# Swapping residues in a nanobody against an FHA domain-containing protein

The target is an FHA domain-containing protein from Pseudomonadota.

Target sequence: MGKIVHMVDGAYTREYQLNEGVFKIGRNVDNNVQLDDDSVSGYNTEISVKPSQYMEGLHDFWLKDLQSTNGTKVNGKRTKKCMLKHDDVVKVGMHEFKFIDEHQVARTRTRILINE

Starting nanobody, numbered sequentially along the chain: DVQLVESGGGLVQAGGSLRLSCAASGFTSDDDAMYWGRQAPGKGREWVSGITGDTGSTAYASSVKGRFTISRDNAKNTLYLQMNNLKPEDTALYYCVKVAYRKLGDNRWRLTRIYWGQGTQVTVSS

Modelled complex:
Amino acid sequence: MGKIVHMVDGAYTREYQLNEGVFKIGRNVDNNVQLDDDSVSGYNTEISVKPSQYMEGLHDFWLKDLQSTNGTKVNGKRTKKCMLKHDDVVKVGMHEFKFIDEHQVARTRTRILINE
Amino acid sequence: DVQLVESGGGLVQAGGSLRLSCAASGFTSDDDAMYWGRQAPGKGREWVSGITGDTGSTAYASSVKGRFTISRDNAKNTLYLQMNNLKPEDTALYYCVKVAYRKLGDNRWRLTRIYWGQGTQVTVSS
Repeated sequence: MGKIVHMVDGAYTREYQLNEGVFKIGRNVDNNVQLDDDSVSGYNTEISVKPSQYMEGLHDFWLKDLQSTNGTKVNGKRTKKCMLKHDDVVKVGMHEFKFIDEHQVARTRTRILINE
Repeated sequence: DVQLVESGGGLVQAGGSLRLSCAASGFTSDDDAMYWGRQAPGKGREWVSGITGDTGSTAYASSVKGRFTISRDNAKNTLYLQMNNLKPEDTALYYCVKVAYRKLGDNRWRLTRIYWGQGTQVTVSS
């Protein structure tokens, strides 16, 4: 499974499980992460979680900026849409989140075998 | 409203030890995260060590791991930092931070406030 972790000054402060469906970050109260930050749009950023096409029981995590005023950054780069990879850092306004892929060991083993 | 007051700083020789305290007053929650940061003169803030509210997991910056120990006494609403084998590079203003959340619903959270202490000075002479 996957999760994002809210970070303040590098400290992990709260974890959020990323279940199948849509996870939203923004200023409105019906987001999963509600941020009281004037630089954050009402619906700023979305993470869509869908079953993987290629590996049964795994999920793909797609980040999309919801046409926010100040955008969404992934690893320091303004991003409209991308698939999240383990350890990616997502920035929304002044807030940072780290994406953790809890199946990283399995995907790491697969990558190593392919590269041999 | 929450106020954070640090204490336990001072002047110590290299190799010595200090124990910092951060007392939280007002309404607090065990679910909030807390951490120590530090700022040396003329430098930016550096994260030192933290405790998550949800699991109580501890973490340390690489520069202090093995020398510093963070702990929390929830009954006293107090965060501690035991600092051993102090080095001149540890000289800084040490401050505690509390990150408060409110649950809005299933898998929905609001970050309500970040509370900052004023800090306590630690000076390590060579």

All structures and outcomes here are computed, not measured in an assay.

## Step 1: A33S+R110H

With A33S+R110H, is binding to the target tightened or loosened?

Prediction: Loosened, by the look of it. In CDR1, S33 hydrogen-bonds to the backbone of target T13, which alanine only rested against. In CDR3, H110 still touches target Q34 but loses arginine's hydrogen bond to it and the salt bridge to target D36. The binder also shifts, so the cause is unclear. The starting design stays.

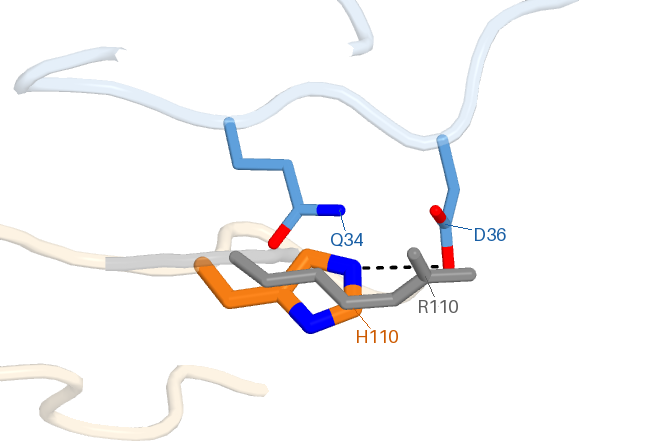
R110H beside target Q34 and D36, with the old side chain gray, the new one orange and target residues blue. Dashes in these pictures mark polar contacts in a single prediction; some don't hold up in repeat predictions, and the text doesn't count them.

## Step 2: G53Q

Should I worry that G53Q might wreck binding?

Prediction: Yes, binding is expected to worsen sharply. G53 in CDR2 has no stable contact to lose, yet the variant cannot be placed reliably on the target, so contacts offer no explanation. Glycine stays.

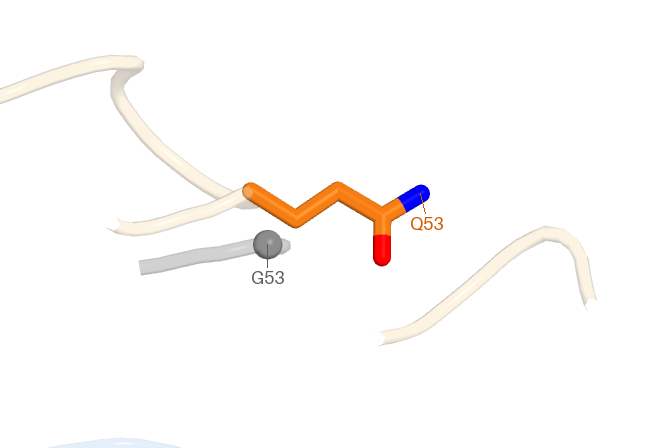
G53Q, with no target residue near enough to be drawn.

## Step 3: T52I

Would you expect T52I to loosen the binder's hold?

Prediction: No, it should tighten it. In CDR2, threonine lies against target Y12, while the larger, nonpolar isoleucine also reaches target E15. Nearby, binder D54 trades an unfavorable approach to the like-charged E15 for a salt bridge with target R14. Better packing and charge pairing probably both help. T52I is kept.

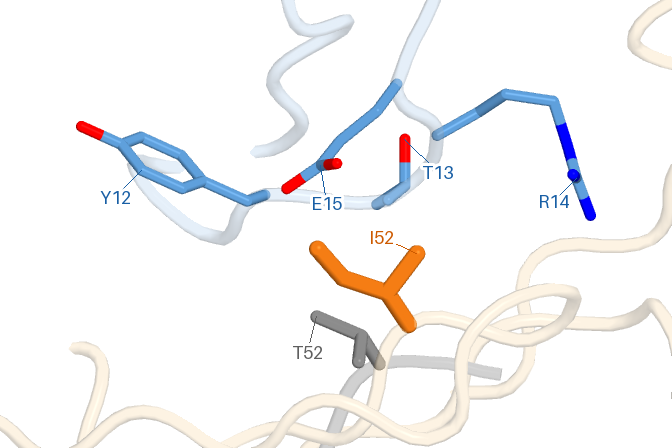
T52I with target Y12, T13, R14 and E15.

## Step 4: A33S+Y35V

How does A33S+Y35V alter the interaction with the target?

Prediction: The modelled interaction is enhanced. S33 keeps alanine's contact with target T13 and adds a hydrogen bond to its backbone. Also in CDR1, V35 retains target A11 but gives up tyrosine's contact with target V8 and hydrogen bond to target D9. The binder's framework now meets D9, through a salt bridge from R45 and packing from W47, perhaps because valine leaves room. Both swaps carry forward, their separate shares unknown.

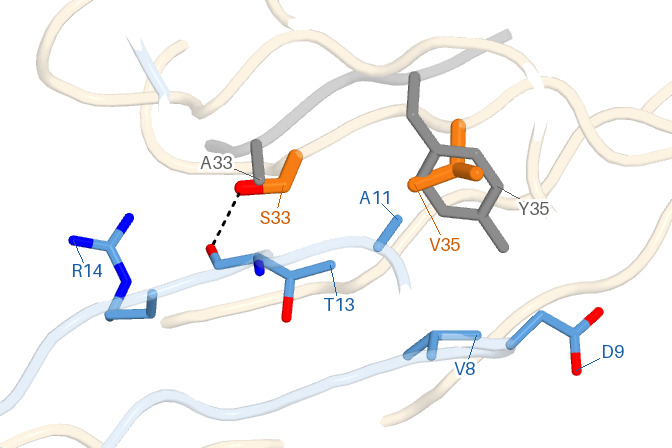
Y35V and A33S with target V8, D9, A11, T13 and R14.

## Step 5: G53Q

What is G53Q likely to do to binding now?

Prediction: Likely diminish it. Neither glycine nor glutamine makes a lasting contact here. Elsewhere, binder V97 gains target V8, but Y101 and N107 lose hydrogen bonds to the backbones of target T13 and Q17, and W109 parts from target R14. The cost may therefore be indirect, paid in CDR3. The swap is dropped.

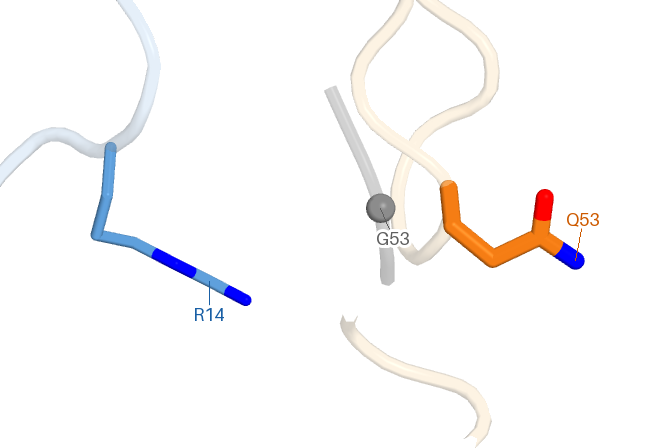
G53Q near target R14.

## Step 6: I52F+Y101L+L111H

Does I52F+Y101L+L111H tighten or loosen binding?

Prediction: It looks greatly loosened. F52 touches target Y12 and T13, as isoleucine does. In CDR3, L101 lies against target R14 and Y16 but lacks tyrosine's hydrogen bonds to target H6 and T13. H111 preserves the backbone pairing with target Q34 and D36 and gains a hydrogen bond to H6, but loses target H95. The missing bonds and a more polar side chain beside target L35 are both plausible costs. None of the swaps is kept.

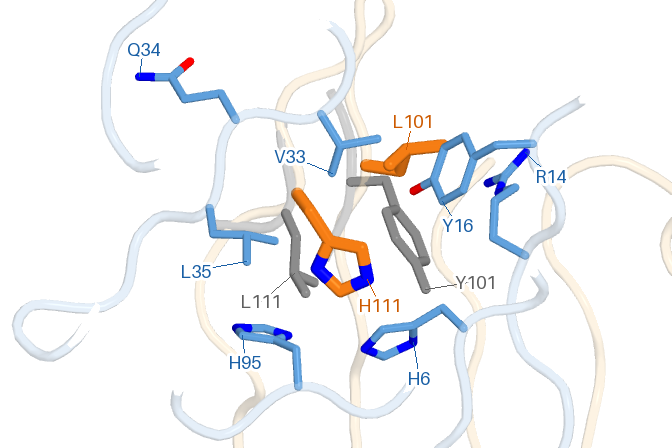
L111H and Y101L among target H6, R14, Y16, L35 and H95.

## Step 7: V35N+V99N+R110Y

Is there reason to fear that V35N+V99N+R110Y will spoil binding?

Prediction: Yes, binding is computed to be far worse, and no reliable bound arrangement emerges. Beforehand, V35 touches target A11, V99 in CDR3 touches target T13, and R110 pairs with target D36. Asparagine may be too polar for the valine sites, and tyrosine cannot form a salt bridge, but these effects cannot be separated. The best design so far stands.

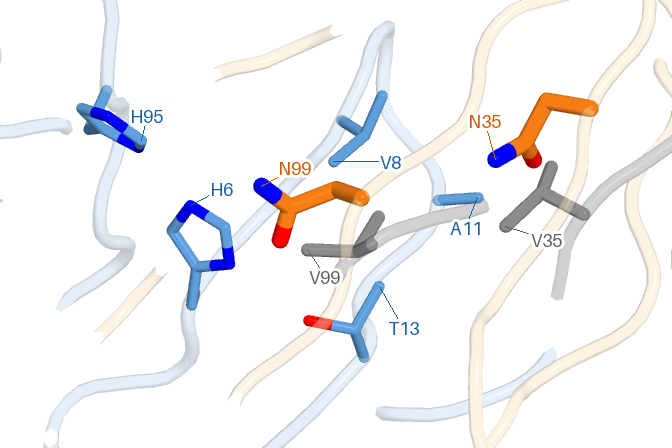
V99N and V35N with target H6, V8, A11, T13 and H95.

## Step 8: T55G+A100P+Y101W

Would you expect T55G+A100P+Y101W to weaken the hold on the target?

Prediction: No, the modelled hold tightens. W101 keeps a hydrogen bond to target T13 and, although tyrosine's other hydrogen bonds go, spreads its larger ring over target H6, R14, Y16 and V33. Binder L111 loses its contact with H6. Positions 55 in CDR2 and 100 in CDR3 make no consistent contact before or after, but glycine and proline could reshape their loops, so tryptophan cannot take sole credit. All three are kept.

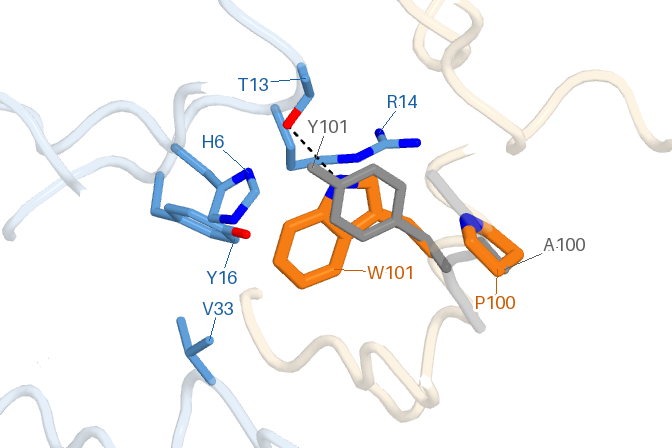
Y101W and A100P with target H6, T13, R14, Y16 and V33.

## Step 9: G53Q+T112Y+I114T

How does G53Q+T112Y+I114T change the interaction?

Prediction: It should strengthen it. Where glycine only grazes target R14, Q53 pairs backbone to backbone with target T13, hydrogen-bonds to R14 through its own backbone, and bonds to the backbone of target E15, lying against both R14 and E15. In CDR3, Y112 rests on target D36, which threonine hardly reached, while T114 lets go of most of isoleucine's contact with target H95. Binder D31 loses its bond to R14. Changes elsewhere may be what lets glutamine engage now. All three swaps carry forward.

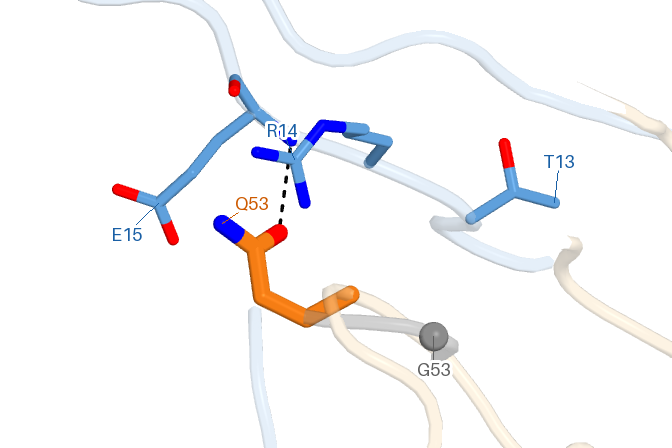
G53Q beside target T13, R14 and E15.

## Step 10: R110M+Y112G

What is R110M+Y112G likely to do to binding?

Prediction: Likely next to nothing. M110 loses the salt bridge with target D36 and only brushes target Q34, while G112 gives up the ring that rested on D36. These side-chain contacts therefore seem dispensable in this design. The best design so far keeps R110 and Y112.

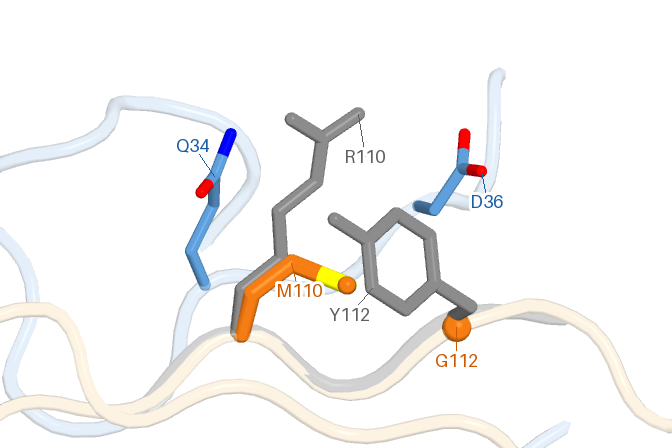
Y112G and R110M with target Q34 and D36.

## Step 11: Q53G

With Q53G, is binding tightened or loosened?

Prediction: Much loosened, by the look of it. The hydrogen bonds to target T13, R14 and E15 vanish, leaving a faint touch on R14. Binder V99 and Y112 also lose target H6 and D36, respectively. This lone swap shows that the modelled interface now depends on glutamine, although the same residue hurts in steps 2 and 5. Q53 stays.

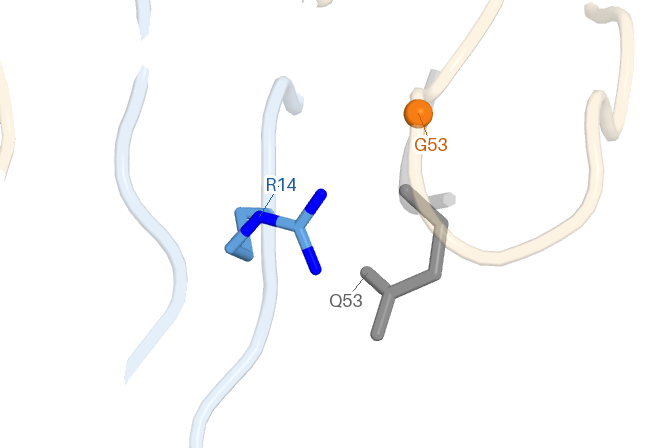
Q53G near target R14, with the old binder laid onto the new pose.

## Step 12: V99D+L111P+Y112T

Should I be concerned that V99D+L111P+Y112T might ruin binding?

Prediction: Yes, binding is expected to suffer badly, and the variant has no trustworthy placement. Beforehand, V99 touches target H6 and Y112 touches target D36. L111 nestles among target H6, L35, H95 and F97 while pairing with the backbones of target Q34 and D36. Proline lacks an amide hydrogen and could break that pairing, and aspartate may bury a charge, though neither is tested alone. The swaps are discarded.

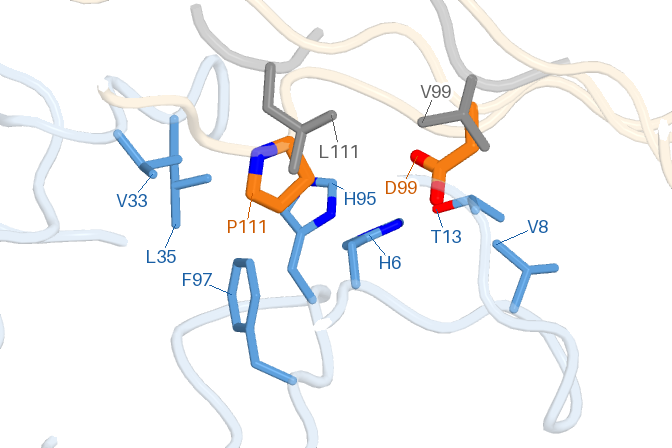
L111P and V99D near target H6, L35, H95 and F97, with the variant laid onto the earlier design's pose.

## Step 13: Q53N+V97W+T114L

Would you expect Q53N+V97W+T114L to loosen the binder's grip?

Prediction: Yes, the computed grip loosens greatly. N53, one methylene shorter than glutamine, holds none of its contacts with target T13, R14 and E15. In CDR3, W97 extends beyond target V8 to A11 and T13, and L114 settles against V8, but framework W116 loses target V8 and D9. The loss at 53 echoes step 11, though crowding around V8 may also matter. Nothing is kept.

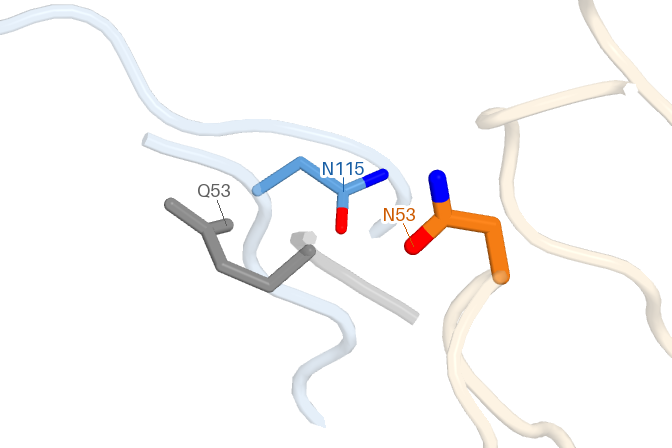
Q53N near target N115, with the old binder laid onto the new pose.

## Step 14: L104M

How does L104M affect the interaction?

Prediction: It should leave it essentially unaltered. This CDR3 leucine only skims target V29 and Q34, and methionine only skims Q34, so there is probably little to gain or lose. L104 stays.

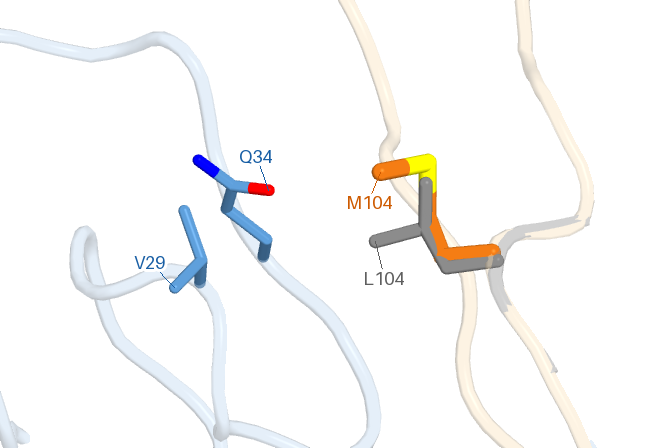
L104M near target V29 and Q34.

## Step 15: S33V+Y112S+T114A

What is the likely effect of S33V+Y112S+T114A on binding?

Prediction: Likely a large drop. V33 still touches target T13 and newly meets target I112, but has no hydroxyl to bond with the T13 backbone. Binder S112 scarcely reaches target D36, and A114 loses threonine's faint contacts. The binder shifts, and Q53 loses its backbone hydrogen bonds to target T13 and R14. That disruption may explain the drop, though no single swap can be blamed. All three are dropped.

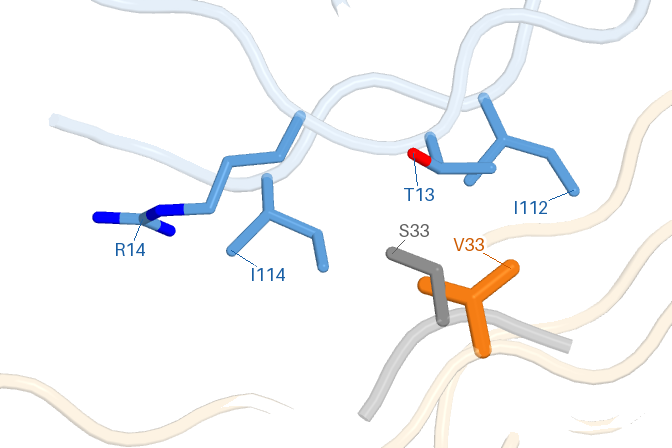
S33V with target T13, R14, I112 and I114.

## What does this target want from a binder?

The best design overall comes from step 9 and is predicted to bind far better than the start. It carries A33S+Y35V+T52I+G53Q+T55G+A100P+Y101W+T112Y+I114T.

Final sequence: DVQLVESGGGLVQAGGSLRLSCAASGFTSDDDSMVWGRQAPGKGREWVSGIIQDGGSTAYASSVKGRFTISRDNAKNTLYLQMNNLKPEDTALYYCVKVPWRKLGDNRWRLYRTYWGQGTQVTVSS

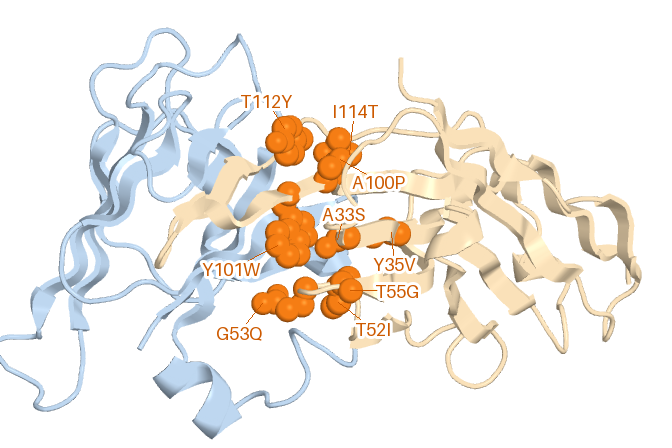
The whole final complex, with the target pale blue, the binder pale orange and side chains that differ from the start as orange spheres.

The predictions favor a binder that hydrogen-bonds to two stretches of target backbone. Along target Y12 to E15, they favor nonpolar isoleucine at binder position 52 and glutamine at 53, each supported by a single swap, although glutamine helps only in the later design. Serine at 33 and a large aromatic at 101 also suit this region, with evidence only from combined swaps.

Along target N32 to D36, binder N107, W109 and L111 supply backbone hydrogen bonds, with nonpolar L111 seated among target H6, L35, H95 and F97. Around target V8 to A11, a compact valine at binder position 35 accompanies framework contacts from R45, W47, Y95 and W116. Binder positions 104, 110 and 112 appear more forgiving.

The predictions argue against shortening Q53 once it is engaged. Less certainly, since these swaps come in groups, they disfavor valine at 33, polar or charged replacements for V35 and V99, tryptophan at 97, leucine at 101, and histidine or proline at 111.